# A nanobody against an EthD domain: the interface, edit by edit

The target is an EthD domain-containing protein from the fungal order Helotiales, and the sequence may cover just one domain. The binding site runs along a helical stretch, through a loop and onto a strand. The binder is a 123-residue nanobody. All structures here are computed, and every statement about binding is a prediction drawn from a modeled interface, not a measurement.

Target sequence: MTGIATIFYPADATFNLAHYRDKHMPLVLSLWKDIGLSHYFITEMDPECGYCMQVILLWDNIDHFREALESPSAETLMADVPNFSDKGPVILFGTQVGSSK

Starting nanobody: QVQLVESGGGLAQAGGSLRLSCAASGRTISRDVMAWFRQPPGKEREFVAAGSGSGGSTYYADSVKGRFTISRDNAKNTVYLQMNSLKPEDTAVYYCAALEGFRSYGGRVQLYWGQGTQVTVSS

Numbering is sequential along each chain and follows no antibody scheme. Each variant is compared with the parent, the best design up to that point, and edits are always to the binder.

## CDR3 between helix and strand

Gly101 to Pro with Ser104 to Pro, both in CDR3, is predicted to strengthen binding. Ser104 hydrogen-bonds to target Arg66 and Glu70, whereas Pro104 only grazes them, along with Leu69 and Phe93. Pro101 brushes target Met78, where glycine had no steady contact. These contacts hardly explain a gain, though proline may help by stiffening the loop. Both edits enter the parent.

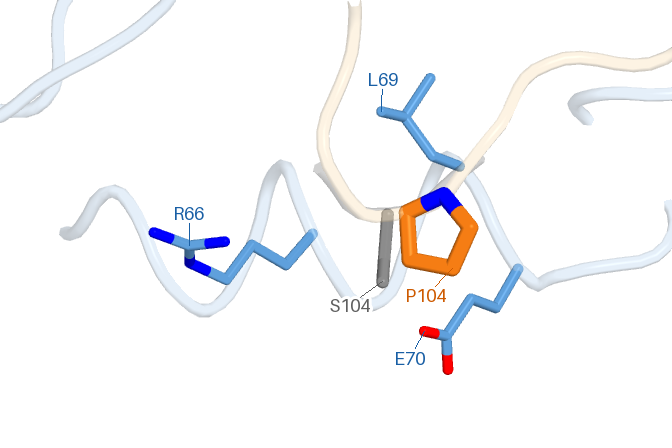
Ser104 to Pro near target Arg66, Leu69 and Glu70, with the old side chain gray, the new one orange and target residues blue. The close-ups each come from a single predicted structure, whose polar contacts are dashed; the discussion ignores those that don't recur across predictions.

Pro101 to Leu with Arg108 to Tyr underperforms in silico. Leu101 packs against target Glu75 and Met78, and Tyr108 rests on target Val90 as the arginine did. The added contact does not pay off, perhaps because the loop loses a proline or a charge.

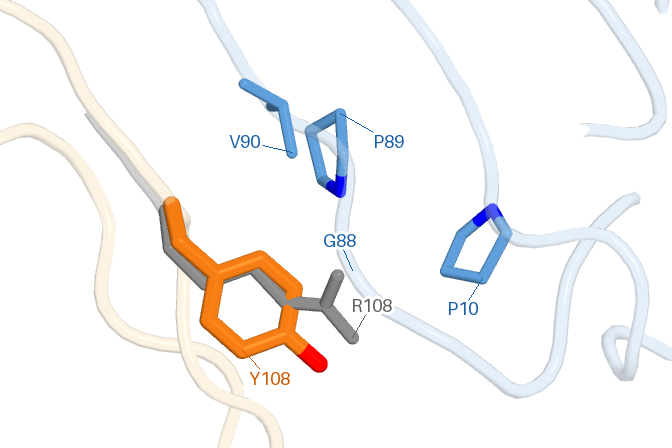
Arg108 to Tyr beside target Pro10, Gly88, Pro89 and Val90.

## CDR1, CDR2 and the helical face

With Val33 to Ala in CDR1, predicted binding is essentially unchanged. Valine lies against target Met78, Ala79 and Pro82, and alanine gives up only Pro82. A smaller nonpolar group seems sufficient here, but the parent keeps its valine.

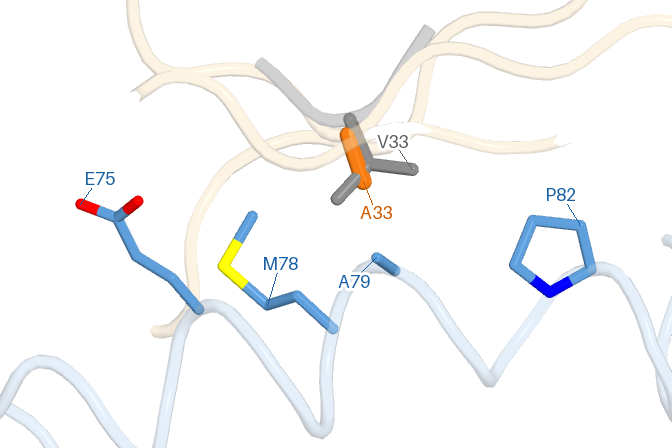
Val33 to Ala facing target Glu75, Met78, Ala79 and Pro82.

Ser52 to Glu with Ser54 to Tyr, in CDR2, is predicted to weaken binding sharply. Both serines meet target Glu75, Ser52 by packing and Ser54 by hydrogen bonds. Glu52 puts a like charge beside it, while Tyr54 finds no steady partner. Repulsion and lost hydrogen bonds probably both contribute, and binder Val33, Ala35 and Phe47 also leave target Pro82.

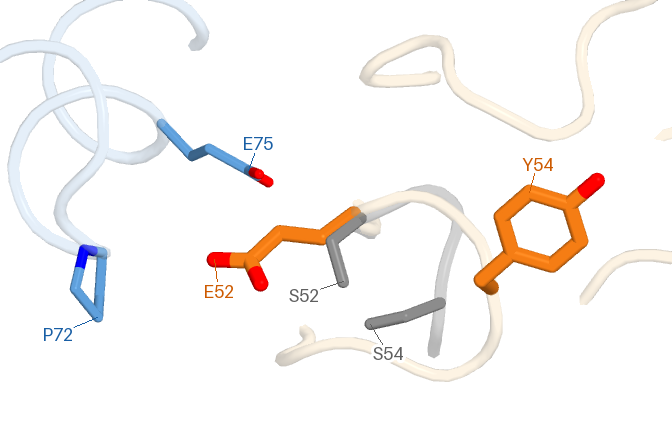
Ser52 to Glu and Ser54 to Tyr near target Pro72 and Glu75, with the old binder laid onto the new pose.

Tyr59 to Thr, also in CDR2, performs about like the parent in silico. Tyrosine hydrogen-bonds to the backbone of target Thr76 and covers Ala79 and Asp80. Threonine bonds to target Asn83 instead, and binder Ser57 loses its bond to Thr76. The new bond may offset the losses, but the edit is not kept.

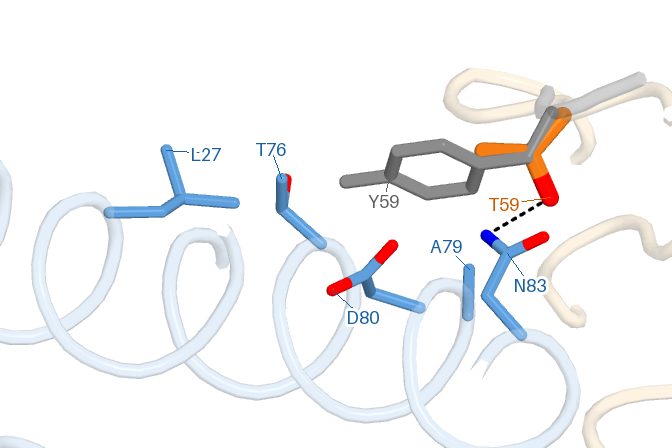
Tyr59 to Thr among target Leu27, Thr76, Ala79, Asp80 and Asn83.

Predicted binding is reduced when Tyr59 to Pro is paired with Leu99 to Thr in CDR3. Proline offers no replacement for the tyrosine's contacts, and Thr99 keeps target Met78 but loses Val81, which leucine reached. The salt bridge from binder framework Arg45 to target Asp86 goes too. Either edit could be responsible.

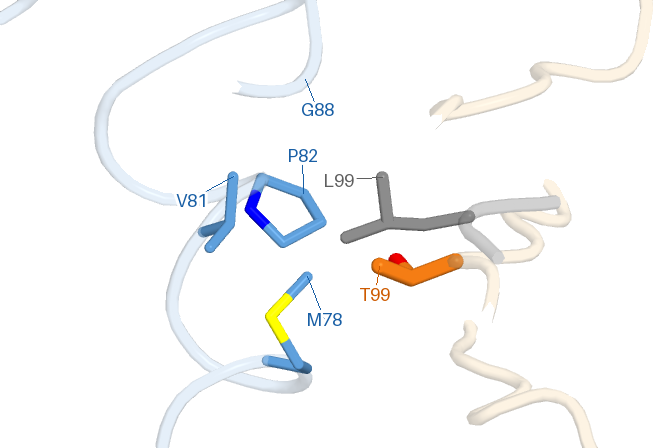
Leu99 to Thr beside target Met78, Val81, Pro82 and Gly88.

The variant combining Val33 to His, Ser54 to Glu and Tyr105 to Phe underperforms in silico. The bulkier, polar His33 holds target Met78 but loses Ala79 and Pro82. Glu54 forfeits the hydrogen bonds to target Glu75, an unsuitable partner for another acid. Phe105 skims target Phe93 just as tyrosine did, so suspicion falls on the other two edits.

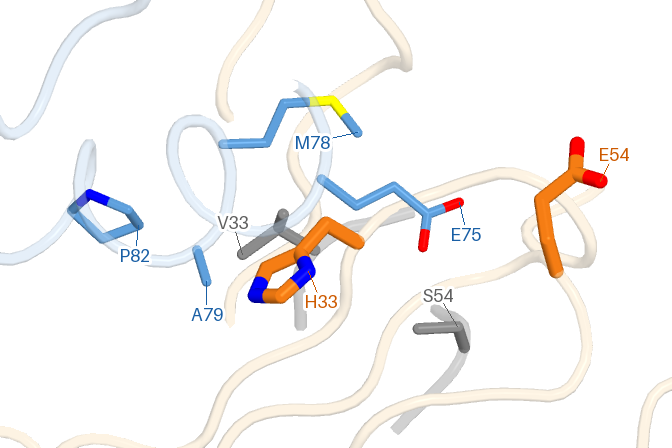
Val33 to His and Ser54 to Glu near target Glu75, Met78, Ala79 and Pro82.

## The nonpolar patch and its surroundings

Phe102 to Lys, in CDR3, greatly reduces predicted binding. The ring sits on a nonpolar patch formed by target Leu69, Ala74, Met78 and Ile91. Lysine reaches only Leu69 and Ile91, and probably pays to bring its charge out of water.

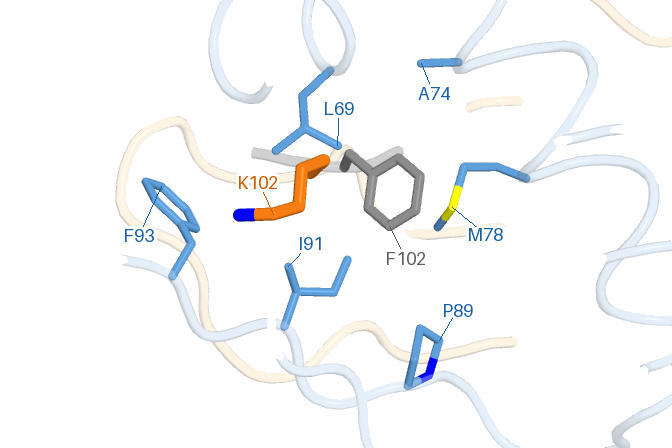
Phe102 to Lys against target Leu69, Ala74, Met78, Pro89, Ile91 and Phe93.

Pro104 to Phe is predicted to weaken binding. Phenylalanine packs on target Arg66, Leu69 and Phe93, which proline only grazed, but the pose shifts and binder Val33 comes away from target Met78 and Pro82. The larger ring seems to gain local contact at the expense of the overall fit.

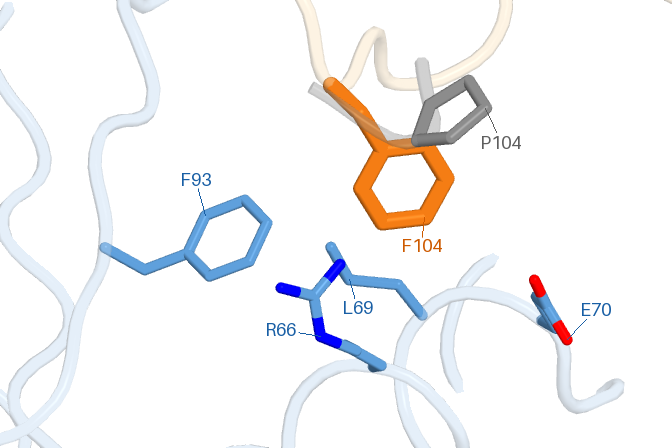
Pro104 to Phe near target Arg66, Leu69, Glu70 and Phe93, with the old binder laid onto the new pose.

Arg31 to Asn in CDR1, together with Gly107 to Ala in CDR3, underperforms in silico. Asn31 loses the arginine's faint contact with target Glu75. Gly107 makes a backbone-to-backbone hydrogen bond with target Ile91, while Ala107 merely brushes Pro89 and Val90, and the pose moves. Glycine's flexibility may permit that bond, though this pair cannot show what losing it costs.

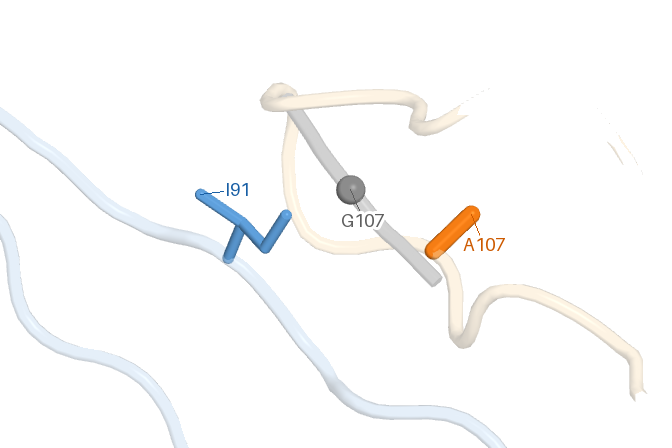
Gly107 to Ala beside target Ile91.

Predicted binding is also reduced by Val33 to Leu. Leucine keeps target Met78 and Ala79 but loses Pro82, as do binder Ala35 and Phe47, and the Arg45 salt bridge breaks. Alanine lost its Pro82 contact without penalty, so the likelier problem is that extra bulk disturbs the neighbors.

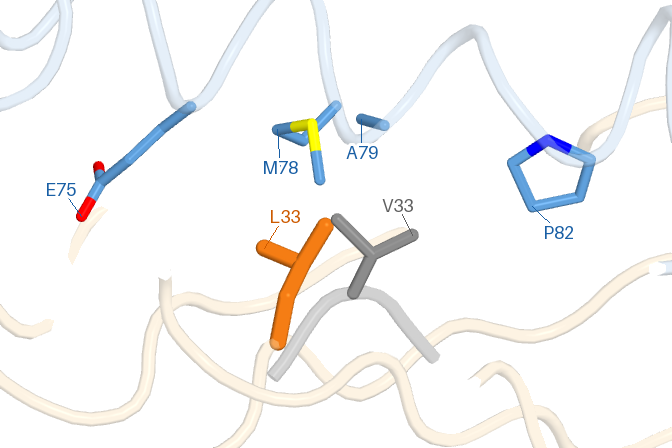
Val33 to Leu facing target Glu75, Met78, Ala79 and Pro82.

## The target's loop, strand and site edges

Gly106 to Thr with Arg108 to Gln, both in CDR3, is predicted to weaken binding. Thr106 loses glycine's light touch on target Ile91 and Phe93. Gln108 stays on target Val90 and adds a hydrogen bond to the Gly88 backbone. That apparently cannot make up for losses elsewhere, as binder Val33 and Ala35 leave target Pro82 and Arg45 loses its salt bridge.

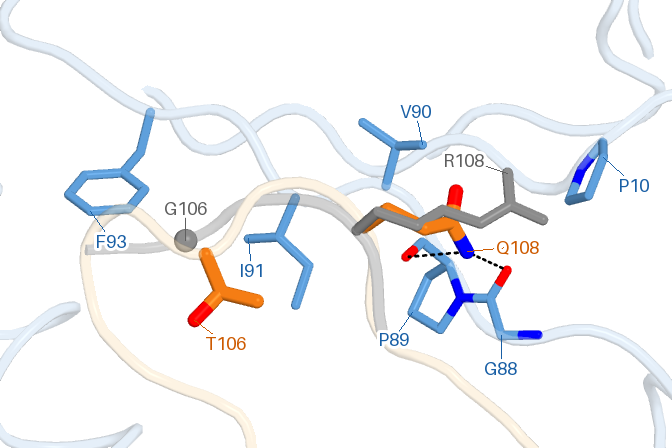
Arg108 to Gln and Gly106 to Thr near target Pro10, Gly88, Pro89, Val90, Ile91 and Phe93.

Pro101 to Lys, Arg108 to Ser and Val109 to Leu together underperform badly in silico. Lys101 has no steady contact, and the short Ser108 gives up most of the packing on target Val90. Leu109 preserves valine's backbone bond and packing with target Pro89. The same Pro82 contacts and salt bridge disappear, but no single edit can be blamed.

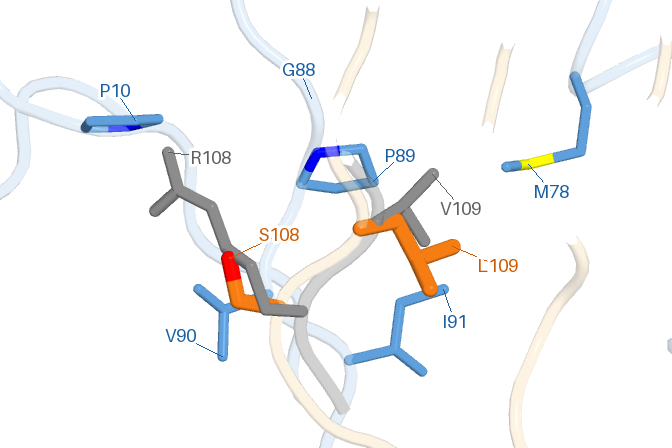
Val109 to Leu and Arg108 to Ser beside target Pro10, Met78, Gly88, Pro89, Val90 and Ile91.

Leu111 to Met, near the end of CDR3, greatly improves predicted binding. Leucine packs against target Asp86 and Lys87, and methionine keeps both while reaching Pro82. Its longer, unbranched side chain may follow this loop more comfortably. The edit is carried into the parent.

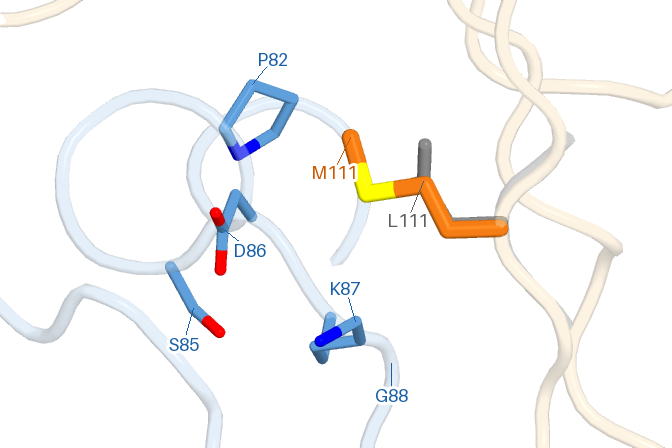
Leu111 to Met against target Pro82, Ser85, Asp86, Lys87 and Gly88.

Phe102 to Arg is predicted to weaken binding severely. In this parent the ring packs on target Leu69 and Ile91. With arginine the complex cannot be placed reliably, so new contacts cannot be read. As with lysine, a positive charge seems ill suited to this patch.

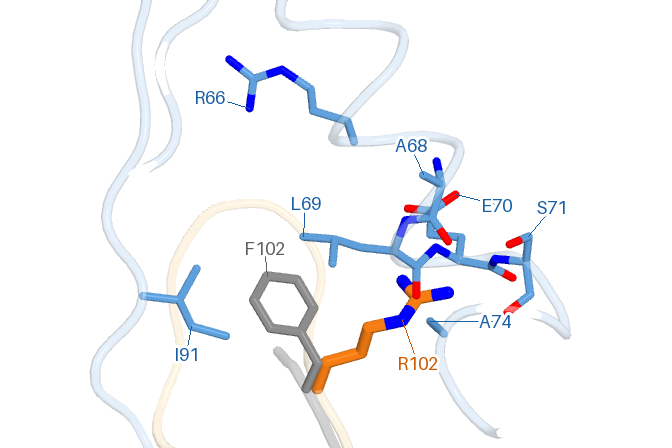
Phe102 to Arg, laid onto the parent's pose, near target Arg66, Leu69, Glu70, Ala74 and Ile91.

Pro101 to Gly, Pro104 to Ala and Tyr105 to Leu leave predicted binding about the same. Position 101 has no steady contact before or after, 104 still skims target Glu70 and Phe93, and 105 still skims Phe93. The parent stays, but its prolines look dispensable in this setting, which weakens the case for loop stiffening.

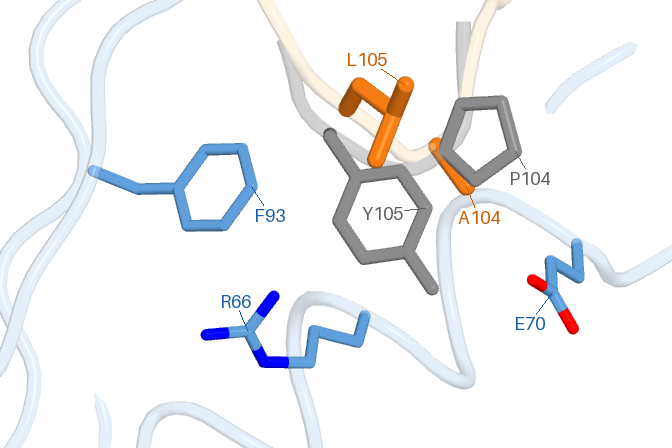
Pro104 to Ala and Tyr105 to Leu near target Arg66, Glu70 and Phe93.

Tyr105 to Arg with Gly107 to Glu roughly matches the parent in silico and is not kept. Arg105 brushes target Ile91 as well as Phe93. Glu107 loses the backbone bond to Ile91, but binder Arg108 gains packing on target Pro10, and Val109 on target Gly88. These gains may compensate, so the bond does not appear essential.

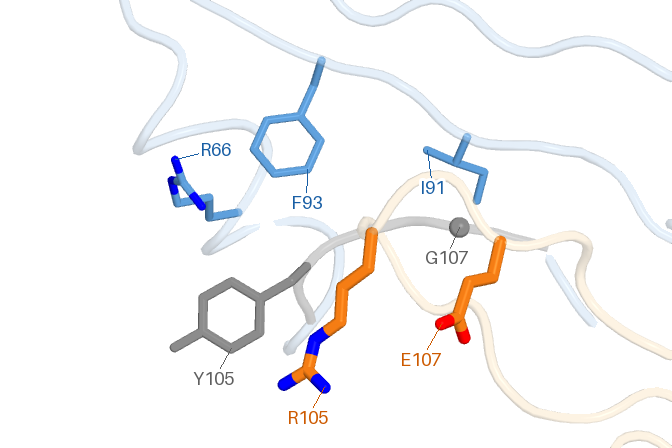
Gly107 to Glu and Tyr105 to Arg near target Arg66, Ile91 and Phe93.

Ser57 to Thr in CDR2, with Tyr105 to Ser and Val109 to Ser, outperforms the parent in silico. Thr57 keeps the hydrogen bond to target Thr76 and adds packing on Thr76 and Ala79, plausibly through its extra methyl. Ser105 still grazes target Phe93, and Ser109 retains the backbone bond and packing with target Pro89 while releasing Met78. Binder Met111 loses target Pro82, so that contact may not be its whole benefit. No edit is isolated, and all three are kept.

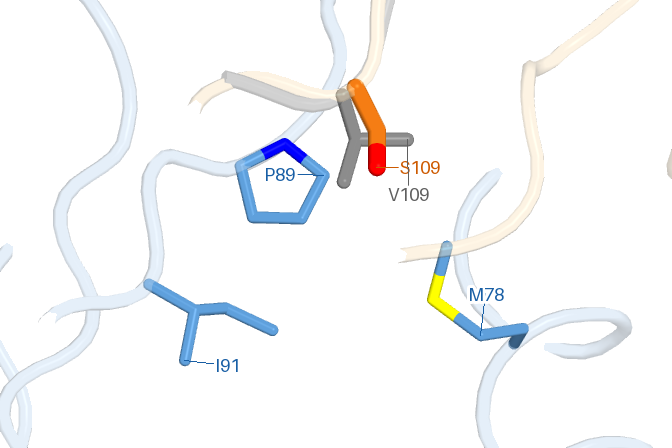
Val109 to Ser beside target Met78, Pro89 and Ile91.

## The whole interface

That variant is the best design overall, with a confidently modeled interface and predicted binding far better than the start. It carries Ser57 to Thr, Gly101 to Pro, Ser104 to Pro, Tyr105 to Ser, Val109 to Ser and Leu111 to Met.

Final nanobody: QVQLVESGGGLAQAGGSLRLSCAASGRTISRDVMAWFRQPPGKEREFVAAGSGSGGTTYYADSVKGRFTISRDNAKNTVYLQMNSLKPEDTAVYYCAALEPFRPSGGRSQMYWGQGTQVTVSS

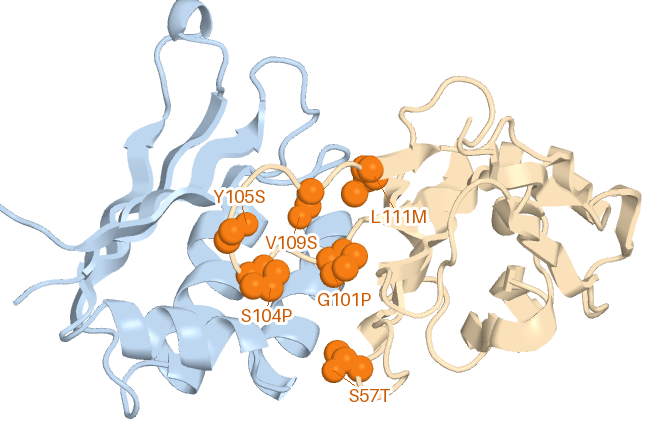
The final complex, with the target pale blue, the binder pale orange and side chains that differ from the start as orange spheres.

For this target, the predictions favor phenylalanine at binder position 102 on the nonpolar patch and methionine at 111 against the Asp86 and Lys87 loop; single edits support both. They favor a small nonpolar side chain at 33. The evidence is less direct for serines at 52 and 54 beside target Glu75, threonine at 57 on Thr76, leucine at 99 on Met78 and Val81, and arginine at 108 over Val90. Position 109 keeps its backbone bond to target Pro89 with every side chain tried, and peripheral 105 accepts varied chemistry.

The predictions disfavor positive charge at 102, extra bulk at 33 or 104, and probably acids facing target Glu75. Many underperforming variants also lose the binder's packing around target Pro82 and the salt bridge from Arg45 to target Asp86, even when the edit lies far away. A new local contact is most promising when it leaves that wider fit intact.